The target was the cystatin domain of human histidine-rich glycoprotein: VSPTDCSAVEPEAEKALDLINKRRRDGYLFQLLRIADAHLDRVENTTVYYLVLDVQESDCSVLSRKYWNDCEPPDSRRPSEIVIGQCKVIATRHSHESQDLRVIDFNCTTSSVSSALA

The starting antibody Fv, numbered sequentially along each chain, was: VH: QVQLQESGPGLVKPSQTLSLTCSFSGFSVSDPKFILGWIRQPSGKGLEWLAHINYKDDKRYNPSLKSRLTISKDTSKNQVSLKITSVTAADTAVYFCAHRGKFGRSLDYWGQGTLVTVSS VL: DIQMTQSTSSLSASVGDRVTITCRASQSVGKVLNWYQQKPGKAVKLLIYYASFLQSGVPSRFSGSGSGTDYTLTISSLQQEDFATYFCQQRSNRAPTFGQGTKLEIK

Folding the sequences together gives this model.
Amino acid sequence: VSPTDCSAVEPEAEKALDLINKRRRDGYLFQLLRIADAHLDRVENTTVYYLVLDVQESDCSVLSRKYWNDCEPPDSRRPSEIVIGQCKVIATRHSHESQDLRVIDFNCTTSSVSSALA
Amino acid sequence: QVQLQESGPGLVKPSQTLSLTCSFSGFSVSDPKFILGWIRQPSGKGLEWLAHINYKDDKRYNPSLKSRLTISKDTSKNQVSLKITSVTAADTAVYFCAHRGKFGRSLDYWGQGTLVTVSS
Amino acid sequence: DIQMTQSTSSLSASVGDRVTITCRASQSVGKVLNWYQQKPGKAVKLLIYYASFLQSGVPSRFSGSGSGTDYTLTISSLQQEDFATYFCQQRSNRAPTFGQGTKLEIK
């Protein structure tokens, strides 16, 4: 497993987050804030991506079926309504040609951005 | 290379409608992930976000000005426009258009700005 | 709205100095904070996004740090082309807001 430049895997990170959002059943779509870490492994005809994604909940319900980049941050005025998180993702793509990325596993943790004076 | 240029009337009388146009090259209003916004700066003061619009014609407005603002895009001319109704001297400012960057959280490319003065 | 405060409106420094500009938010913005450089007559330039990441093409003497409500922009060795006004901006909610700006004068 080798580290890779986060900018080189932006398309994979964007697609992985879209797929993660489609598998979530409640809450709001995550939007990508940045790629915190990226590693890949090449096994024969398959590239395995190990991604760490910093995310924020948007104003779109996961049931909206929207693409996350079309959503906005919430129209929130309190820190407890702003939810930041991180998703650890394992995804695969077969090498060559137009193969779709598949998310094998993911784990997301979130917390509100609260202040003592909120 | 992305380039943006604002165009405006220079001088507008109070109570009238201010119309601004952003022309740009290097991107299309129809491109996926296209988002363009308007920001203004009164003389010697800070920056104030006004509105933005994306490729799907989703629009967002500064709540304090929402009743007076209209943002639109013209696909055939590859332009975005902003109108501000019922202007007063408080609307005198340099007006910028700016393209929202990767992941939608920063303003990566800005125009040079156009001054609009509201005066009798 | 989330208020962004830059308590210093103007500061002076010499070429080669280390300069720090601060920005405080009225509530936590979760590092969703950007820094911009504005020079008279020029288009505004993005320097730092997500509190600490350098925009492509920005010199490495610029850096950002912070979390929660308190953020800083640092210029490690001031150059003559760095005289400008610097603005922070949060984008943790729908209505982005900007600090009032800090004018850096080189002497």

Structures and outcomes alike were computed rather than measured, with each swap judged from its predicted interface.

## Step 1: VH Phe103→Leu

VH Phe103, in CDR-H3, rested against target Glu10 and Leu32. Swapping it for leucine was predicted to be neutral, so the starting design remained the parent. Leucine kept both neighbours and also reached target Leu33 and Arg34, but touching more of the surface brought no net gain.

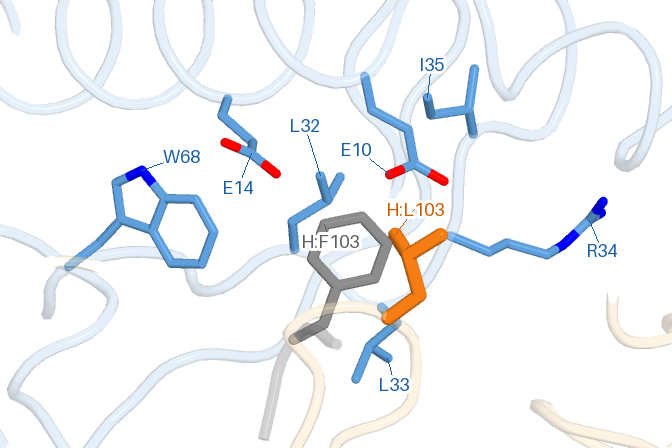
VH Phe103→Leu, with the old side chain gray, the new one orange, and target residues including Glu10 and Leu32 blue. Here and below, any dashes link polar atoms that lie close in one sampled model; the discussion ignores those that don't recur across predictions.

## Step 2: VH Lys102→Arg and VL Tyr50→Trp

VH Lys102 formed a salt bridge with target Glu10, while VL Tyr50, in CDR-L2, lay on target Leu33, Arg34 and Asp54. The pair ranked lower and was dropped. Arginine engaged target Glu14, Trp68 and Asn69 instead, and tryptophan kept tyrosine's neighbours while hydrogen-bonding to Asp54. These contacts did not explain the decline, and this step alone could not assign blame.

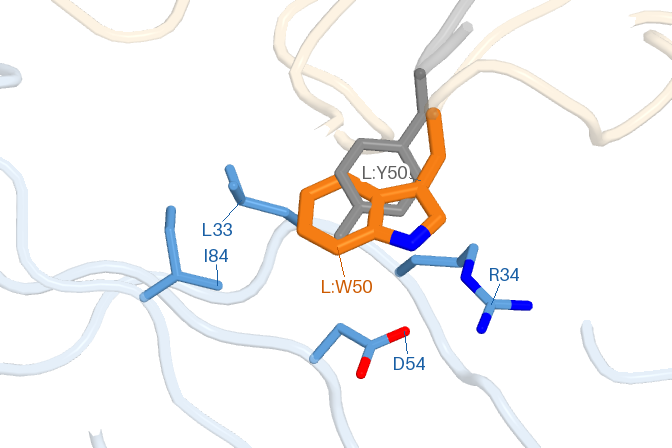
VL Tyr50→Trp beside target Leu33, Arg34 and Asp54.

## Step 3: VH Phe103→Ile

The VH phenylalanine against target Glu10 and Leu32 was next replaced by isoleucine. This was predicted to improve binding and became the parent. Isoleucine touched the same residues, while VH Arg100 gained a hydrogen bond to the target Cys71 backbone. VH Lys102 moved from target Glu10 to Glu14 and Tyr67, but it had done so with leucine too. Isoleucine's branching close to the backbone may have suited the loop's shape better.

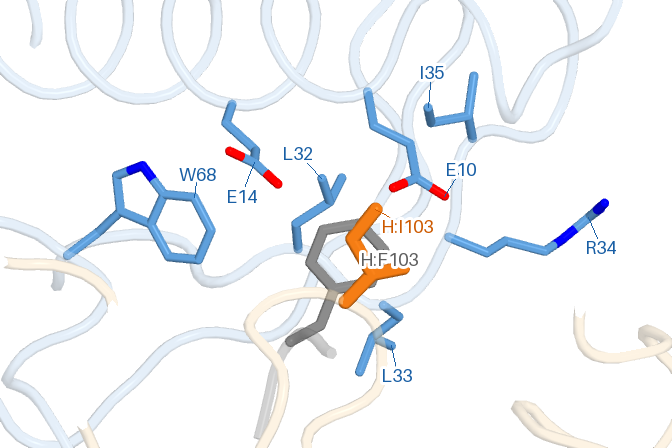
VH Phe103→Ile with target Glu10, Glu14 and Leu32.

## Step 4: VL Ser92→Lys

VL Ser92, in CDR-L3, touched target Ile82 and hydrogen-bonded through its backbone to target Gln56. The predicted effect of lysine was strongly negative, and the parent stood. Lysine reached target Ser115, but the Gln56 bond disappeared, as did the salt bridge from VL Arg91 to target Glu72. A long, charged side chain beside nonpolar Ile82 probably displaced the loop.

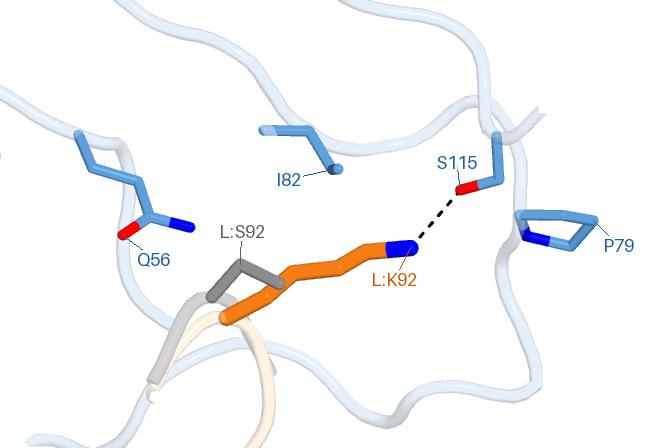
VL Ser92→Lys among target Gln56, Ile82 and Ser115.

## Step 5: VH Gly104→Ile and VL Ser28→Ile

VH Gly104 made backbone-to-backbone hydrogen bonds with the target strand at Leu32 and Leu33, and VL Ser28, in CDR-L1, touched target Pro79. This variant ranked far lower and was discarded. Both isoleucines found additional packing, but the backbone bonds were lost. Most likely a bulky side chain kept CDR-H3 from lying close to the strand, although neither swap was tested alone.

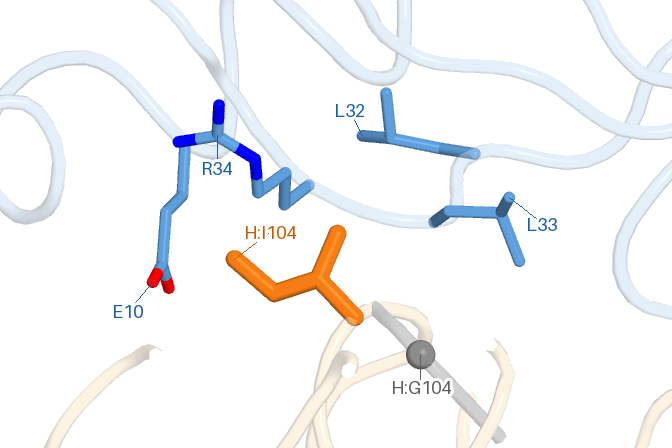
VH Gly104→Ile against target Glu10, Leu32, Leu33 and Arg34.

## Step 6: VH Arg105→Asp

VH Arg105, also in CDR-H3, hydrogen-bonded to target Gln31 and Gln56 and leaned on Pro73. Aspartate was predicted to impair binding and was not kept. It only grazed Gln31 and Pro73, presumably because it was too short and could not donate hydrogen bonds as arginine had.

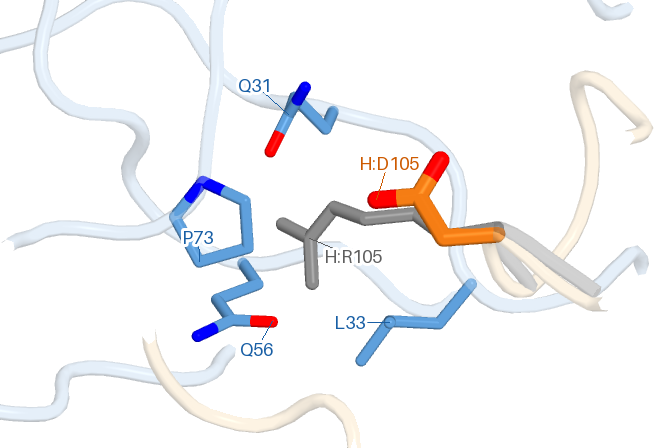
VH Arg105→Asp near target Gln31, Gln56 and Pro73.

## Step 7: VH Tyr55→Arg and VL Asn93→Tyr

VH Tyr55, in CDR-H2, hydrogen-bonded to target Asp70, and VL Asn93, in CDR-L3, to the backbone of target Ser76. Together the swaps ranked about level with the parent, which was retained. Arginine paired with Asp70, and tyrosine settled against target Pro74, Ser76 and Ile82. However, VH Lys56 and VH Arg100 lost their salt bridges, so gains and losses may have cancelled.

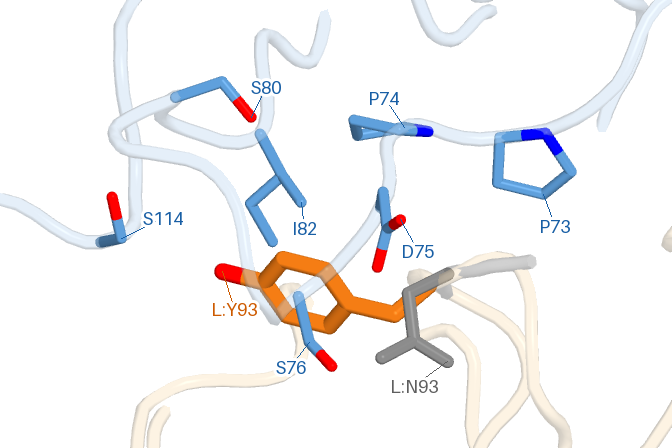
VL Asn93→Tyr alongside target Pro74, Ser76 and Ile82.

## Step 8: VL Tyr49→Leu

The framework residue VL Tyr49 made only glancing contact with target Leu33 and Arg34. Leucine was predicted to be slightly beneficial and was carried forward. It packed against Arg34, suggesting that a smaller aliphatic group fitted beside that side chain a little better than the ring had.

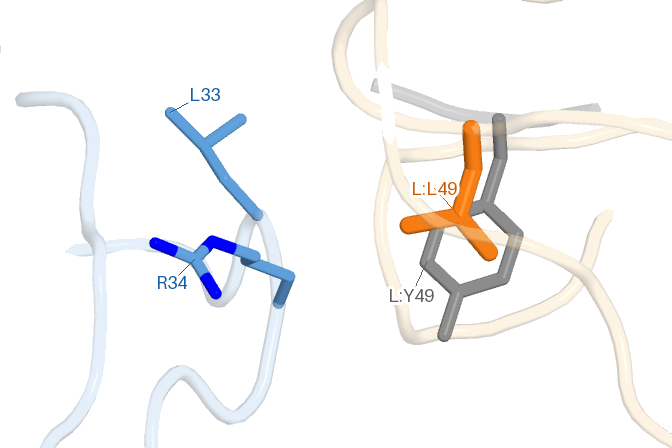
VL Tyr49→Leu next to target Leu33 and Arg34.

## Step 9: VL Arg94→Tyr

VL Arg94, in CDR-L3, held a salt bridge to target Asp59 and a backbone hydrogen bond to target Pro74. The swap was predicted to be deleterious, so arginine stayed. Tyrosine preserved the backbone bond and lay against target Glu72 and Asp75, but the salt bridge was gone. On such an acidic patch, packing was apparently a poor substitute for charge pairing.

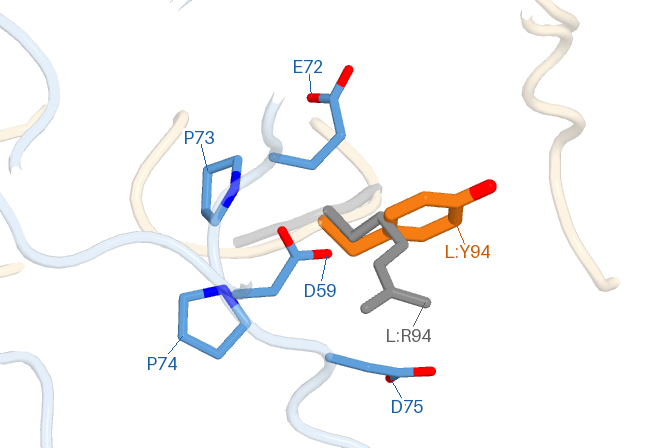
VL Arg94→Tyr with target Asp59, Glu72, Pro74 and Asp75.

## Step 10: VH Lys102→Arg

In this parent, VH Lys102 paired with target Glu14, hydrogen-bonded to Tyr67 and touched Trp68 and Asn69. Arginine alone left predicted binding essentially unchanged and was not adopted. It reproduced both polar interactions, as a similarly charged residue might. That pointed to VL Trp50 as the likelier problem in step 2, though the parent had since changed.

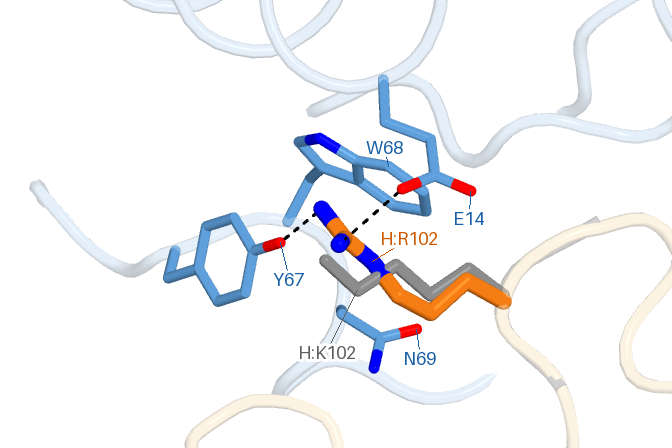
VH Lys102→Arg among target Glu14, Tyr67, Trp68 and Asn69.

## Step 11: VH Arg100→Tyr

VH Arg100, in CDR-H3, formed a salt bridge with target Glu72. The predicted effect of tyrosine was neutral, and the parent was kept. Tyrosine found no consistent partner, and VH Arg105 traded its usual contacts for the target Asn69 backbone. Either the bridge contributed little or the rearrangement compensated for it.

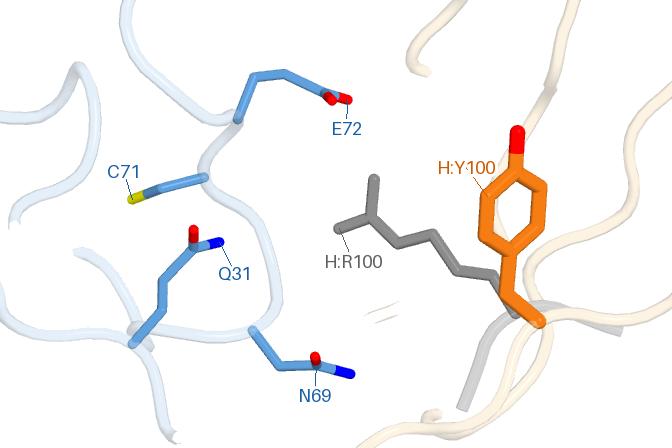
VH Arg100→Tyr near target Asn69, Cys71 and Glu72.

## Step 12: VL Phe53→Thr

VL Phe53, in CDR-L2, lay against target Arg34. The threonine variant ranked higher and became the parent. Threonine hydrogen-bonded to Arg34, and the bond from VH Arg100 to target Cys71, lost in step 8, returned. A small polar partner probably suited Arg34's charged end better than the ring did.

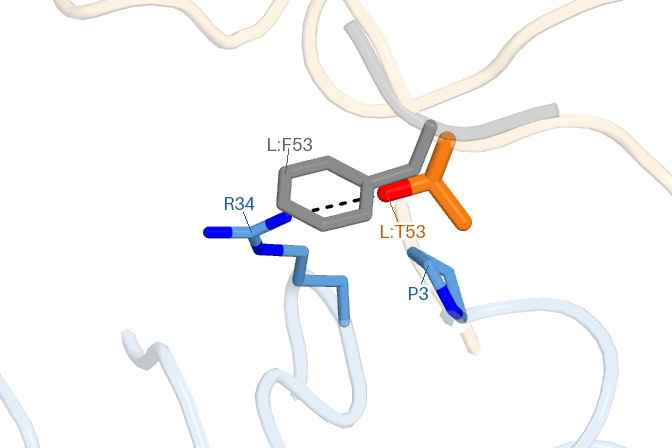
VL Phe53→Thr with target Pro3 and Arg34.

## Step 13: VH Lys102→Ala and VL Tyr50→His

VH Lys102 still engaged target Glu14 and Tyr67 through Asn69, while VL Tyr50 covered target Leu33, Arg34 and Asp54. The combination was predicted to be neutral and was set aside. Alanine touched only Trp68, histidine lost Asp54, and VL Thr53 lost its hydrogen bond. New salt bridges, from VH Lys33 to target Glu14 and from VL Asp1 to target Arg77, may have made up the difference.

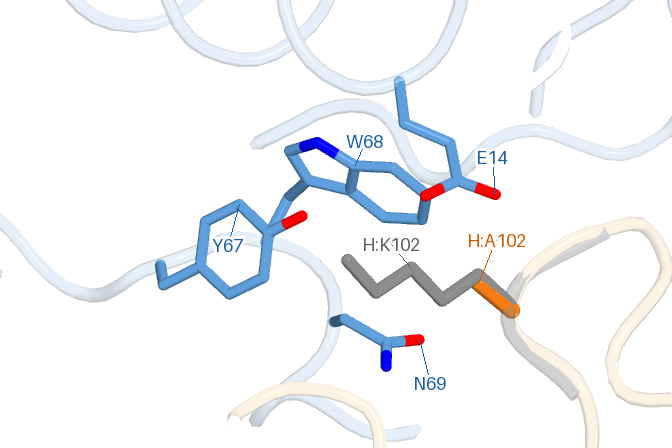
VH Lys102→Ala beside target Glu14, Tyr67, Trp68 and Asn69.

## Step 14: VL Ser92→Leu and VL Asn93→Tyr

VL Ser92 contacted target Gln56 and Ile82, and VL Asn93 bonded to the target Ser76 backbone. The predicted effect was positive, and both swaps were kept. Unlike lysine earlier, leucine preserved the backbone bond to Gln56, and it nestled against target Ile82 and Val113. Tyrosine lay on target Arg77 and Ile82. Better coverage of this nonpolar patch was the likely reason, though the credit belonged to the pair.

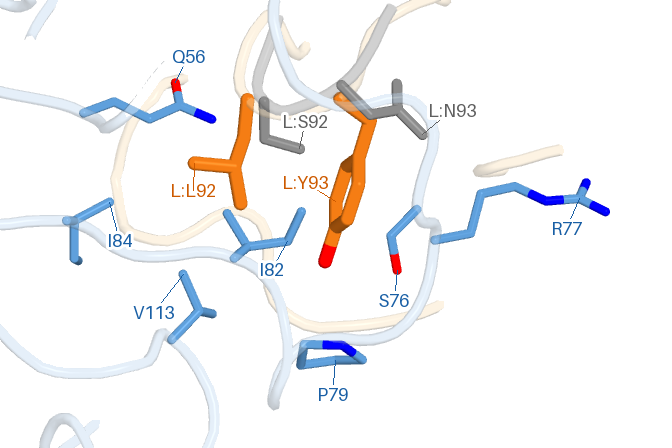
VL Ser92→Leu and VL Asn93→Tyr with target Gln56, Arg77, Ile82 and Val113.

## The resulting design

The best design carried VH Phe103→Ile together with VL Tyr49→Leu, Phe53→Thr, Ser92→Leu and Asn93→Tyr. It ranked far higher than the start, and its interface was predicted with confidence.

Its sequence was: VH: QVQLQESGPGLVKPSQTLSLTCSFSGFSVSDPKFILGWIRQPSGKGLEWLAHINYKDDKRYNPSLKSRLTISKDTSKNQVSLKITSVTAADTAVYFCAHRGKIGRSLDYWGQGTLVTVSS VL: DIQMTQSTSSLSASVGDRVTITCRASQSVGKVLNWYQQKPGKAVKLLILYASTLQSGVPSRFSGSGSGTDYTLTISSLQQEDFATYFCQQRLYRAPTFGQGTKLEIK

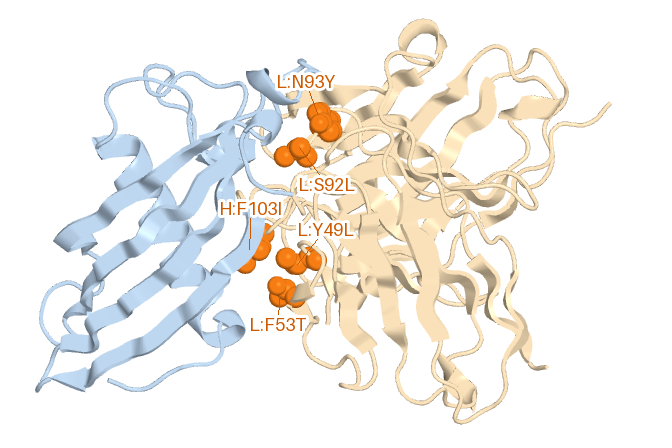
The whole final complex, with the target pale blue, the binder pale orange and side chains that differ from the start as orange spheres.

## What the target wanted

Along the target strand at Leu32 and Leu33, the predictions favored a close-fitting CDR-H3, with isoleucine at VH 103, glycine pairing its backbone at VH 104, and VH Arg105 reaching target Gln31 and Gln56. Around target Arg34, they preferred aliphatic VL Leu49 and polar VL Thr53 to aromatic rings. Near target Ile82 they favored the largely nonpolar pair VL Leu92 and Tyr93, and opposite target Asp59, the positive charge of VL Arg94.

Not every salt bridge mattered equally, since variants lacking VH Arg100 or VH Lys102 held their rank. The changes to avoid were lysine at VL 92, aspartate at VH 105, tyrosine at VL 94 and, less certainly, bulk at VH 104 or tryptophan at VL 50.